# Nanobody substitutions against a putative Helicobacter pylori protein

Target, a putative protein from Helicobacter pylori (possibly a single domain of it): MAFIAFRAYRYGEENITIENLPTLEKNFFNKHNNSALEFLKESIHSKKNTEKWYKWGKTLNYLLYEYELYHNPETTLNFDGSIESIEHILPQKPDQGYSAKEKNWAKNPHVVHALGNLLLIPKNANSSLSNKPFDEKRKEYLKGSYSEKEVAKNASFGITEIQKRSEKLLDFLIARYRIVELVGENAIKAFKNALLKEIK

Starting nanobody, numbered sequentially along the chain: EVQLVESGGGLVQTGDSLRLSCAASGSTSGIILMAWFRQAPGKQRELVARVFGGLPNLYADFAKVRFTISRDTAKQTVYLQMSSLRPEDTAVYYCAVRKLNTLYWGQGTQVTVSS

Co-folded model of the target and the binder:
């Protein structure tokens, strides 16, 4: 779960912009620590997380953008949201190049909308990638950002890869926003396990 | 608008240490990343090290053992402590900071390591 996105939504901070995002981060941890702690505890102790990460709007874009920045300070990706979009690596509507098994995985919202299946890419009104097989998308990912190239290192992109990338992105978010200091290591471990078990 | 001023470069001998400093001024709120890059003659600019929020600092492979990046948040200053310097470390060292979608650059400070 994207803790900053959920908190911003909960406290009416839905108009997240590039200019206000560092201030929102500071205010999130300094101004609302008690409320933030209770909020995160509730989210982490939930046995079921059915939230669709990609429906969090610009907040998800920002979280994926920070991951890219951390690994590539010179990234040409933008947070603006007007020139980047969220790619489903395993698409929501896989085309004829996908196996019956992969099409079945795409029917499970916990798989297709998992954090590790989401990738920030340049927006393209005529993009031909969205529903194409991973082998074809991989060739374009190799030309792209750090995040795109990282995904392209995989020979295929199914359940195992989605789980692995989901955990990698969760670990990044937990460290970036110091979530362990708010809820403790055991709660984090239970939360990660609950989310990752839904990717099947 | 962010202005960056690097200092601490110079001519040193192999095995010496140097501490580079970079002070950020102007509109410094919203800086989430501070980094050192270097460019040797005839080579492409390469990342040396970076500080990003509360995450562990990251280093290029050549810098992991010998260099330490640190930040003074109150002064909006980033440092690069370089030890056991080698002739291969000779380069112009650039400070960079990321604010929003913009990467701001300093003018660079020369580090020359003689044999």
């Amino acid at each position: 779960m994207a803790f900053i996105a959920f908190r911003a939504y909960r406290y009416g901070e839905e108009n997240i912009t590039i200019e206000n995002l560092p201030t929102l981060e500071k205010n999130f941890f300094n101004k609302h620590n008690n409320s933030a702690l209770e909020f995160l505890k509730e989210s982490i102790h939930s046995k079921k997380n059915t939230e669709k990460w990609y429906k969090w709007g610009k907040t998800l874009n920002y979280l994926l953008y920070e991951y890219e920045l951390y690994h590539n300070p010179e990234t040409t990706l933008n947070f603006d949201g007007s020139i980047e979009s969220i790619e489903h690596i395993l698409p929501q509507k896989p085309d004829q190049g996908y196996s019956a098994k992969e099409k079945n995985w795409a029917k499970n919202p916990h798989v297709v909308h998992a954090l590790g299946n989401l990738l920030l890419i340049p927006k393209n009104a005529n993009s031909s990638l969205s529903n194409k097989p991973f082998d074809e998308k991989r060739k374009e990912y190799l030309k792209g950002s750090y995040s795109e190239k990282e995904v392209a290192k995989n020979a295929s992109f199914g359940i195992t890869e989605i789980q692995k990338r989901s955990e990698k992105l969760l670990d990044f978010l937990i460290a970036r926003y110091r979530i362990v200091e708010l809820v403790g290591e055991n709660a984090i471990k239970a939360f990660k396990n609950a989310l990752l078990k839904e990717i099947k | 608008e962010v202005q960056l001023v690097e200092s601490g470069g110079g001519l040193v001998q192999t095995g010496d240490s140097l501490r580079l400093s970079c002070a950020a001024s102007g509109s410094t709120s919203g800086i989430i990343l501070m980094a050192w890059f270097r460019q040797a003659p005839g080579k492409q600019r390469e990342l040396v090290a970076r500080v990003f929020g509360g995450l562990p600092n990251l280093y290029a492979d050549f810098a992991k053992v010998r260099f330490t990046i640190s930040r003074d948040t109150a002064k909006q200053t980033v440092y690069l402590q370089m030890s056991s310097l080698r002739p291969e470390d000779t380069a112009v060292y650039y400070c960079a900071v990321r604010k929003l979608n913009t990467l701001y650059w300093g003018q660079g400070t020369q580090v020359t390591v003689s044999s």

All structures and binding changes described here were computed, and none was measured.

## Contacts across the three CDRs

The first variant changed P to L at position 56 in CDR2 and N to S at position 101 in CDR3. The backbone of P56 had hydrogen-bonded to target Y70, while N101 had bonded to target Y65 and the F79 backbone and rested against N78. Predicted affinity was far lower. In a shifted pose, L56 took over target Y70, F172 and A175 from binder L55. S101 was apparently too short to keep the asparagine's hydrogen bonds.

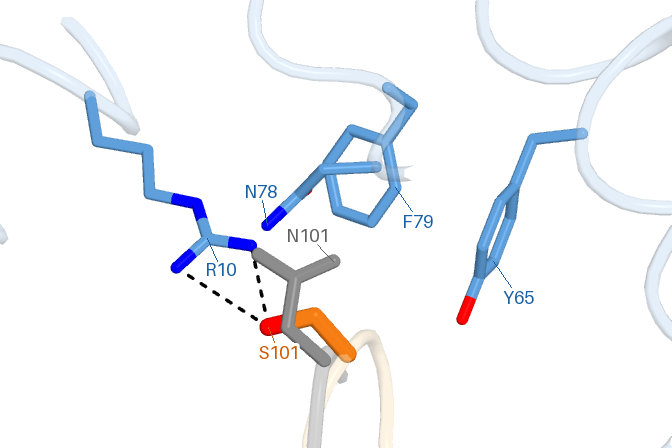
N to S at position 101 near target Y65, N78 and F79, with the old side chain gray, the new one orange and target residues blue. Here and below, any dashes link polar atoms that lie close in one sampled model; the text counts only contacts that most of the models share.

The next variant, again made from the starting design, carried F to M at position 52 and L to I at position 55. F52 had lain against target E66, L69, Y70 and R176, and L55 against target Y70, F172, A175 and R176. It was a much poorer predicted binder and could not be placed reliably. Both replacements were hydrophobic, suggesting that side-chain shape mattered as well.

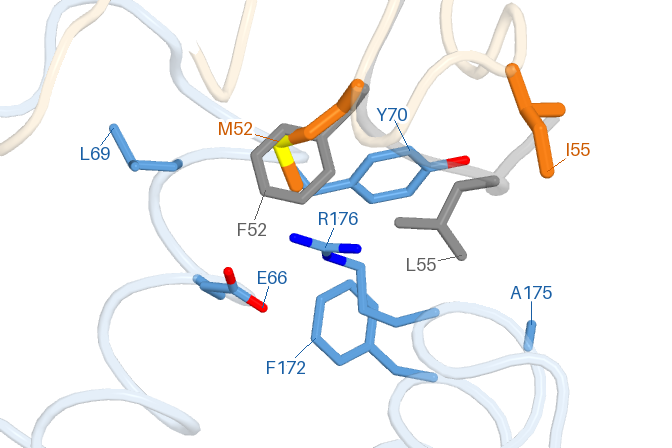
F to M at position 52 and L to I at position 55, with target L69, Y70, F172 and R176.

L to I at position 33 in CDR1 was paired with L to K at position 103 in CDR3. L33 had touched target P73, and L103 target E74. The variant ranked worse. I33 reached target L69 as well as P73, but K103 only grazed E74, forming no salt bridge despite the opposite charge. The pose moved, breaking hydrogen bonds from binder P56 to target Y70 and from binder R98 to the target T75 backbone, which may have outweighed the added packing.

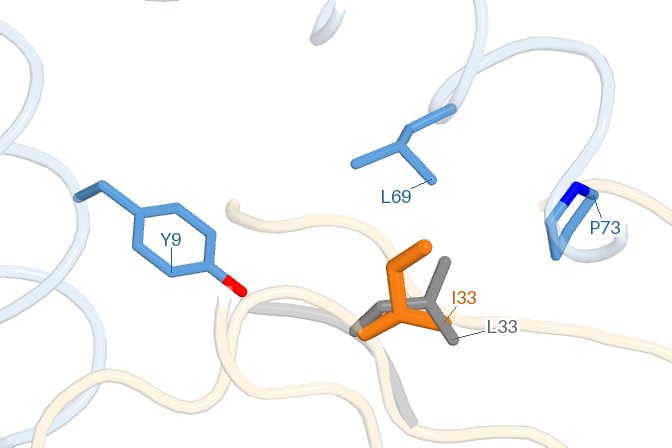
L to I at position 33, with target Y9, L69 and P73.

Another variant combined F to I at position 52, where the ring had contacted target E66, L69, Y70 and R176, with L to M at position 103, beside target E74. Predicted affinity decreased sharply, and no dependable pose emerged. Isoleucine may have covered less surface than the flat ring, although the methionine could also have contributed.

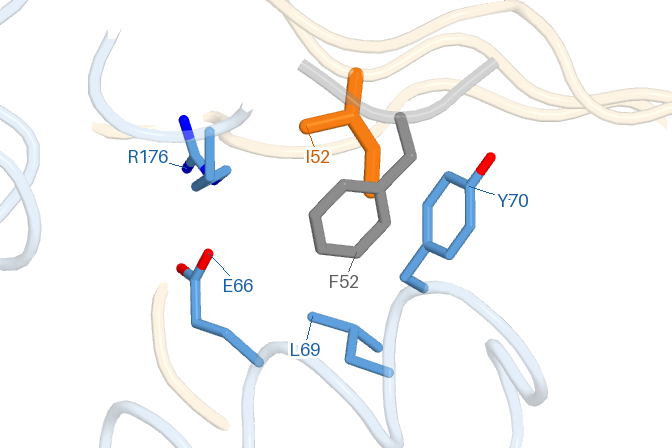
F to I at position 52, with target E66, L69, Y70 and R176.

## Around target L69 and Y70

F to I at position 52 was then combined with L to S at position 55, replacing two side chains that had shared target Y70 and R176. This was predicted to destabilize the complex greatly, and the binding mode was uncertain. A small polar serine would probably have left target F172 and A175 poorly covered.

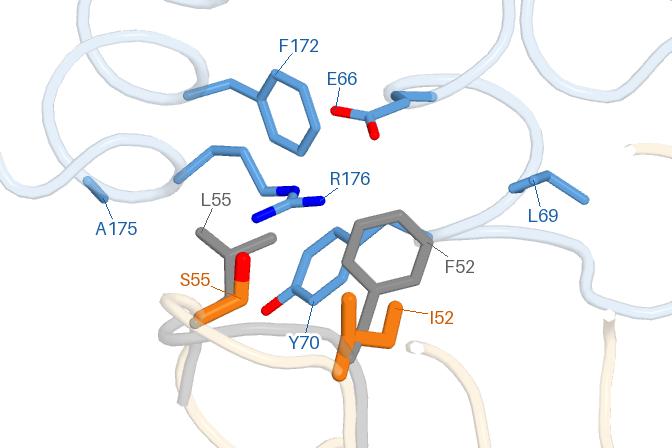
F to I at position 52 and L to S at position 55, with target L69, Y70, F172 and A175.

The following substitutions were I to R at position 32 and P to V at position 56. I32 had rested on target L69, and the P56 backbone had bonded to target Y70. The variant ranked far worse, with no convincing placement. Arginine brought a charge to a nonpolar contact, and losing proline may have loosened CDR2.

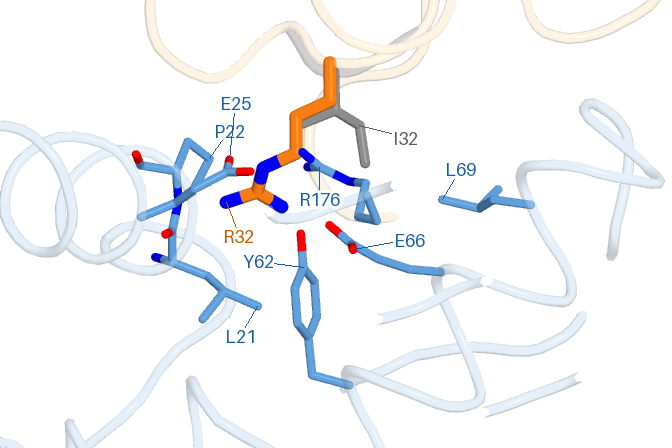
I to R at position 32, with target E25, Y62, E66 and L69.

G to S at position 54 accompanied R to E at position 98. G54 had only brushed target A175 and R176, whereas R98 had lain along target L69 and hydrogen-bonded to the backbone of P73 and T75. Predicted affinity was much lower, and the pose was unresolved. Glutamate cannot donate hydrogen bonds to backbone carbonyls and would have put a negative charge near target E74, making it the likelier cause.

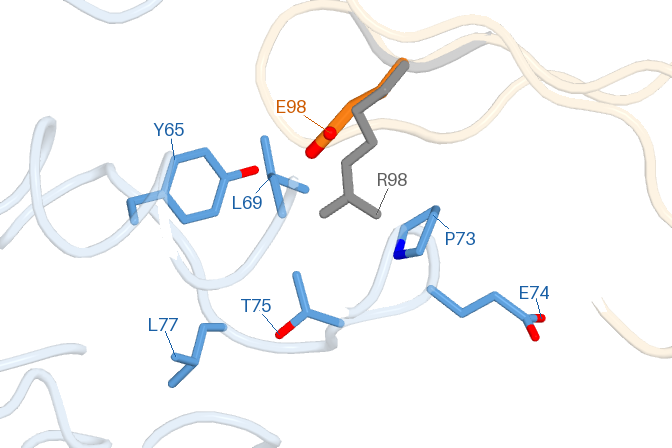
R to E at position 98, with target L69, P73, E74 and T75.

Two aromatic residues entered together, R to Y at position 50 and L to W at position 100. R50 had bonded to the backbone of target Y70 and H71 and touched P73; the L100 backbone had bonded to target Y65. The result was a poorer predicted binder. Y50 kept the bond to Y70 but lost that to H71, and W100 leaned on target K26 and F29 without the Y65 bond. As the pose shifted, binder F52 and L55 left target R176, so the new packing seemed not to repay the losses.

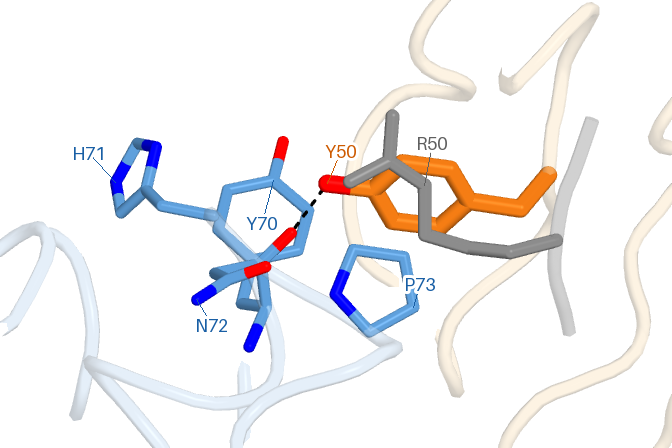
R to Y at position 50, with target Y70, H71, N72 and P73.

## CDR2 beside target R176

G to E at position 53 was tested with L to I at position 58. G53 had made only glancing contact with target R176, and L58 had sat against target Y70. Predicted affinity increased, and this variant became the running best, carrying both substitutions forward. E53 packed against R176, while I58 retained Y70. Added surface and complementary charge at position 53 offered a plausible explanation, though no salt bridge appeared and the two substitutions were not separated.

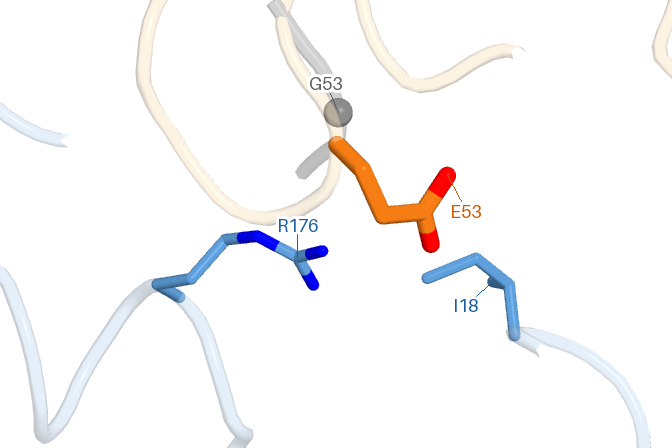
G to E at position 53, with target I18 and R176.

On this background came G to Y at position 54 and L to R at position 55. G54 had skimmed target A175 and R176, and L55 had contacted both, along with Y70 and F172. The variant was a far poorer predicted binder and lacked a reliable pose. Tyrosine may have crowded the loop, while arginine put a positive charge on a largely nonpolar patch beside target R176.

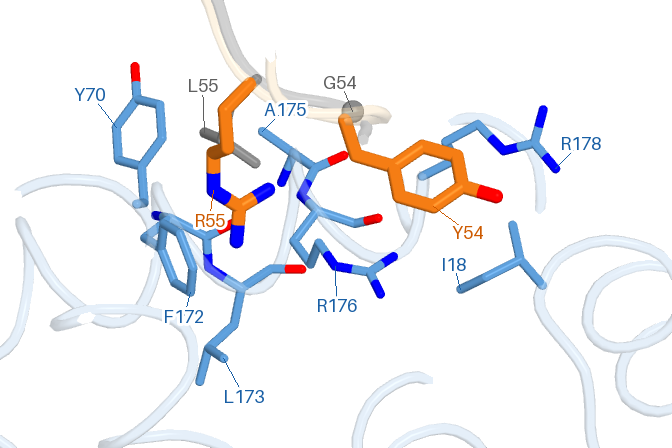
G to Y at position 54 and L to R at position 55, with target Y70, F172, R176 and R178.

E to D at position 53 shortened the side chain touching target R176, and L to K at position 55 replaced the leucine on target Y70, F172, A175 and R176. Predicted affinity fell steeply from the running best, and the complex could not be modelled with confidence. Lysine plausibly suited the patch poorly, and aspartate may have lacked reach.

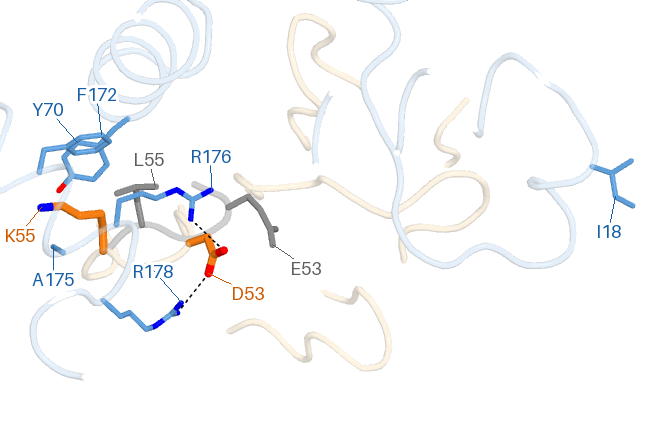
E to D at position 53 and L to K at position 55, with target Y70, F172, A175 and R176.

## The loops around the central contacts

L to G at position 33 was joined by N to R at position 101. In the running best, L33 had touched target P73, and N101 had bonded to target N78 and rested on F79. The pair was predicted to destabilize the complex strongly, leaving its geometry in doubt. Glycine removed a nonpolar contact, and arginine may have been too long for the asparagine's place.

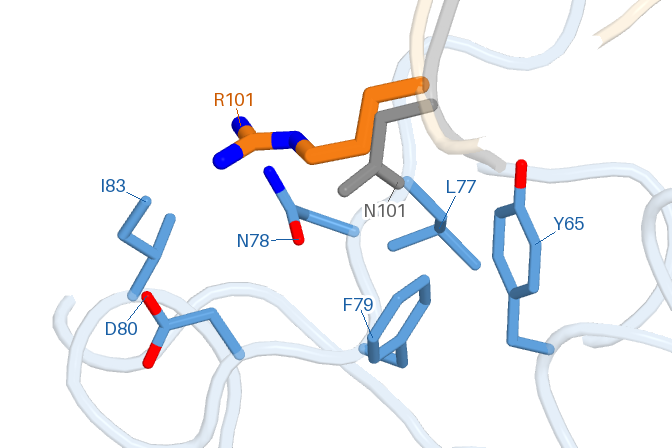
N to R at position 101, with target Y65, L77, N78 and F79.

The next substitutions were G to N at position 54 and K to R at position 99. G54 had scarcely reached target A175 and R176, and K99 had made no persistent target contact. This variant was a better predicted binder and became the running best, with both substitutions retained. N54 hydrogen-bonded to the target R176 backbone and packed against R176 and R178, while R99 formed a salt bridge with target E25. Binder S29 also gained contact with target K26, and binder L100 with target E25. Either substitution could have helped, since each added a polar interaction where little contact had existed.

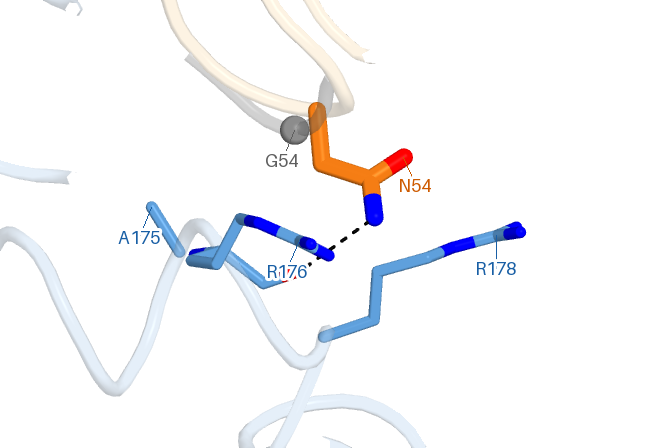
G to N at position 54, with target A175, R176 and R178.

The reversal N to G at position 54 was combined with P to D at position 56. N54 had engaged target R176 and R178, and the P56 backbone had bonded to target Y70. The variant ranked worse than the running best. G54 again only brushed the target, and D56 hardly met Y70. The two lost hydrogen bonds probably mattered, but their shares could not be distinguished.

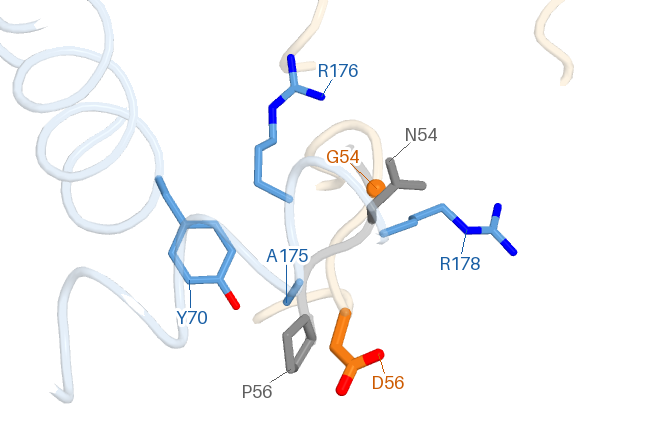
N to G at position 54 and P to D at position 56, with target Y70, A175, R176 and R178.

In CDR1, I to Y at position 32 was paired with L to M at position 33. In the running best, I32 had contacted target F29, E66 and L69, and L33 target L69 and P73. Predicted affinity was far lower, and no trustworthy pose was found. The larger tyrosine may not have fitted, though no contacts were available to confirm this.

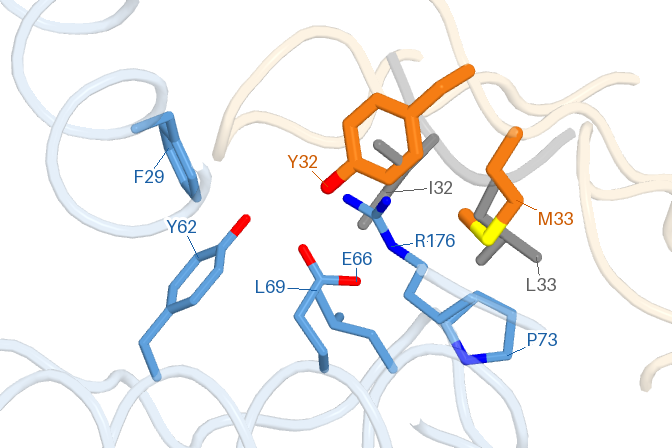
I to Y at position 32 and L to M at position 33, with target F29, E66, L69 and P73.

L to R at position 55 was also tested with T to V at position 102. L55 had covered target Y70, F172, A175 and R176, whereas T102 had no lasting contact. The variant ranked much worse. R55 kept the first three contacts but lost R176, and V102 merely grazed target R7. These small contact changes did not explain so large a drop; charge repulsion and partial burial of the arginine were possible causes.

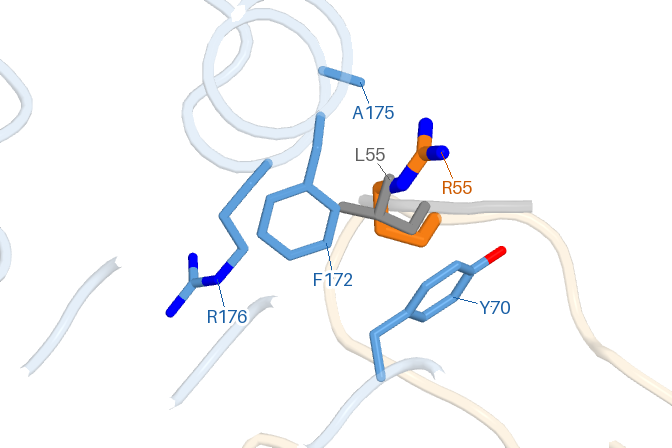
L to R at position 55, with target Y70, F172, A175 and R176.

## What the target wants from a binder

The best design overall carried G to E at position 53, G to N at position 54, L to I at position 58 and K to R at position 99. It was a far better predicted binder than the starting design, and its interface was modelled with confidence.

Final sequence: EVQLVESGGGLVQTGDSLRLSCAASGSTSGIILMAWFRQAPGKQRELVARVFENLPNIYADFAKVRFTISRDTAKQTVYLQMSSLRPEDTAVYYCAVRRLNTLYWGQGTQVTVSS

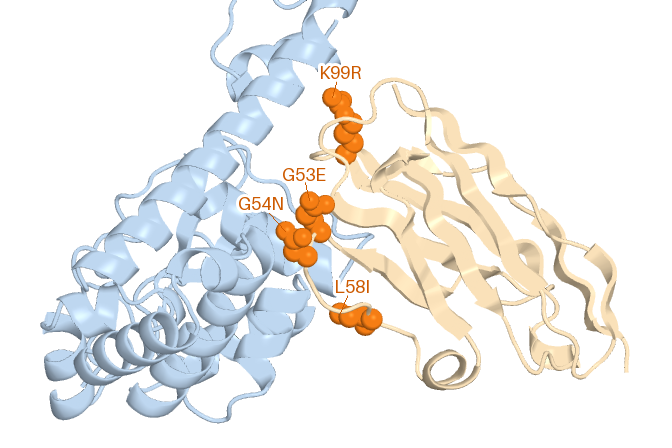
The final complex, with the target pale blue, the binder pale orange and side chains that differ from the start as orange spheres.

The predictions favored a hydrophobic center: an aromatic ring at binder position 52 against target L69, Y70 and F172, leucine at 55 against target Y70, F172 and A175, and aliphatic side chains at 32, 33 and 58. Around it, they favored keeping P56 and the hydrogen-bonding R50, R98 and N101. Binder F37, R45 and L47, which were never varied, met target P73 and E74, alongside binder L103.

The predicted gains accompanied polar side chains at previously underused positions: binder E53 and N54 beside target R176, and binder R99 opposite target E25. Because substitutions always came in pairs, individual contributions remained inferences. The predictions argued against variants with a positive charge at 55, a negative charge at 98, or replacements for F52, L55 or P56, even hydrophobic ones.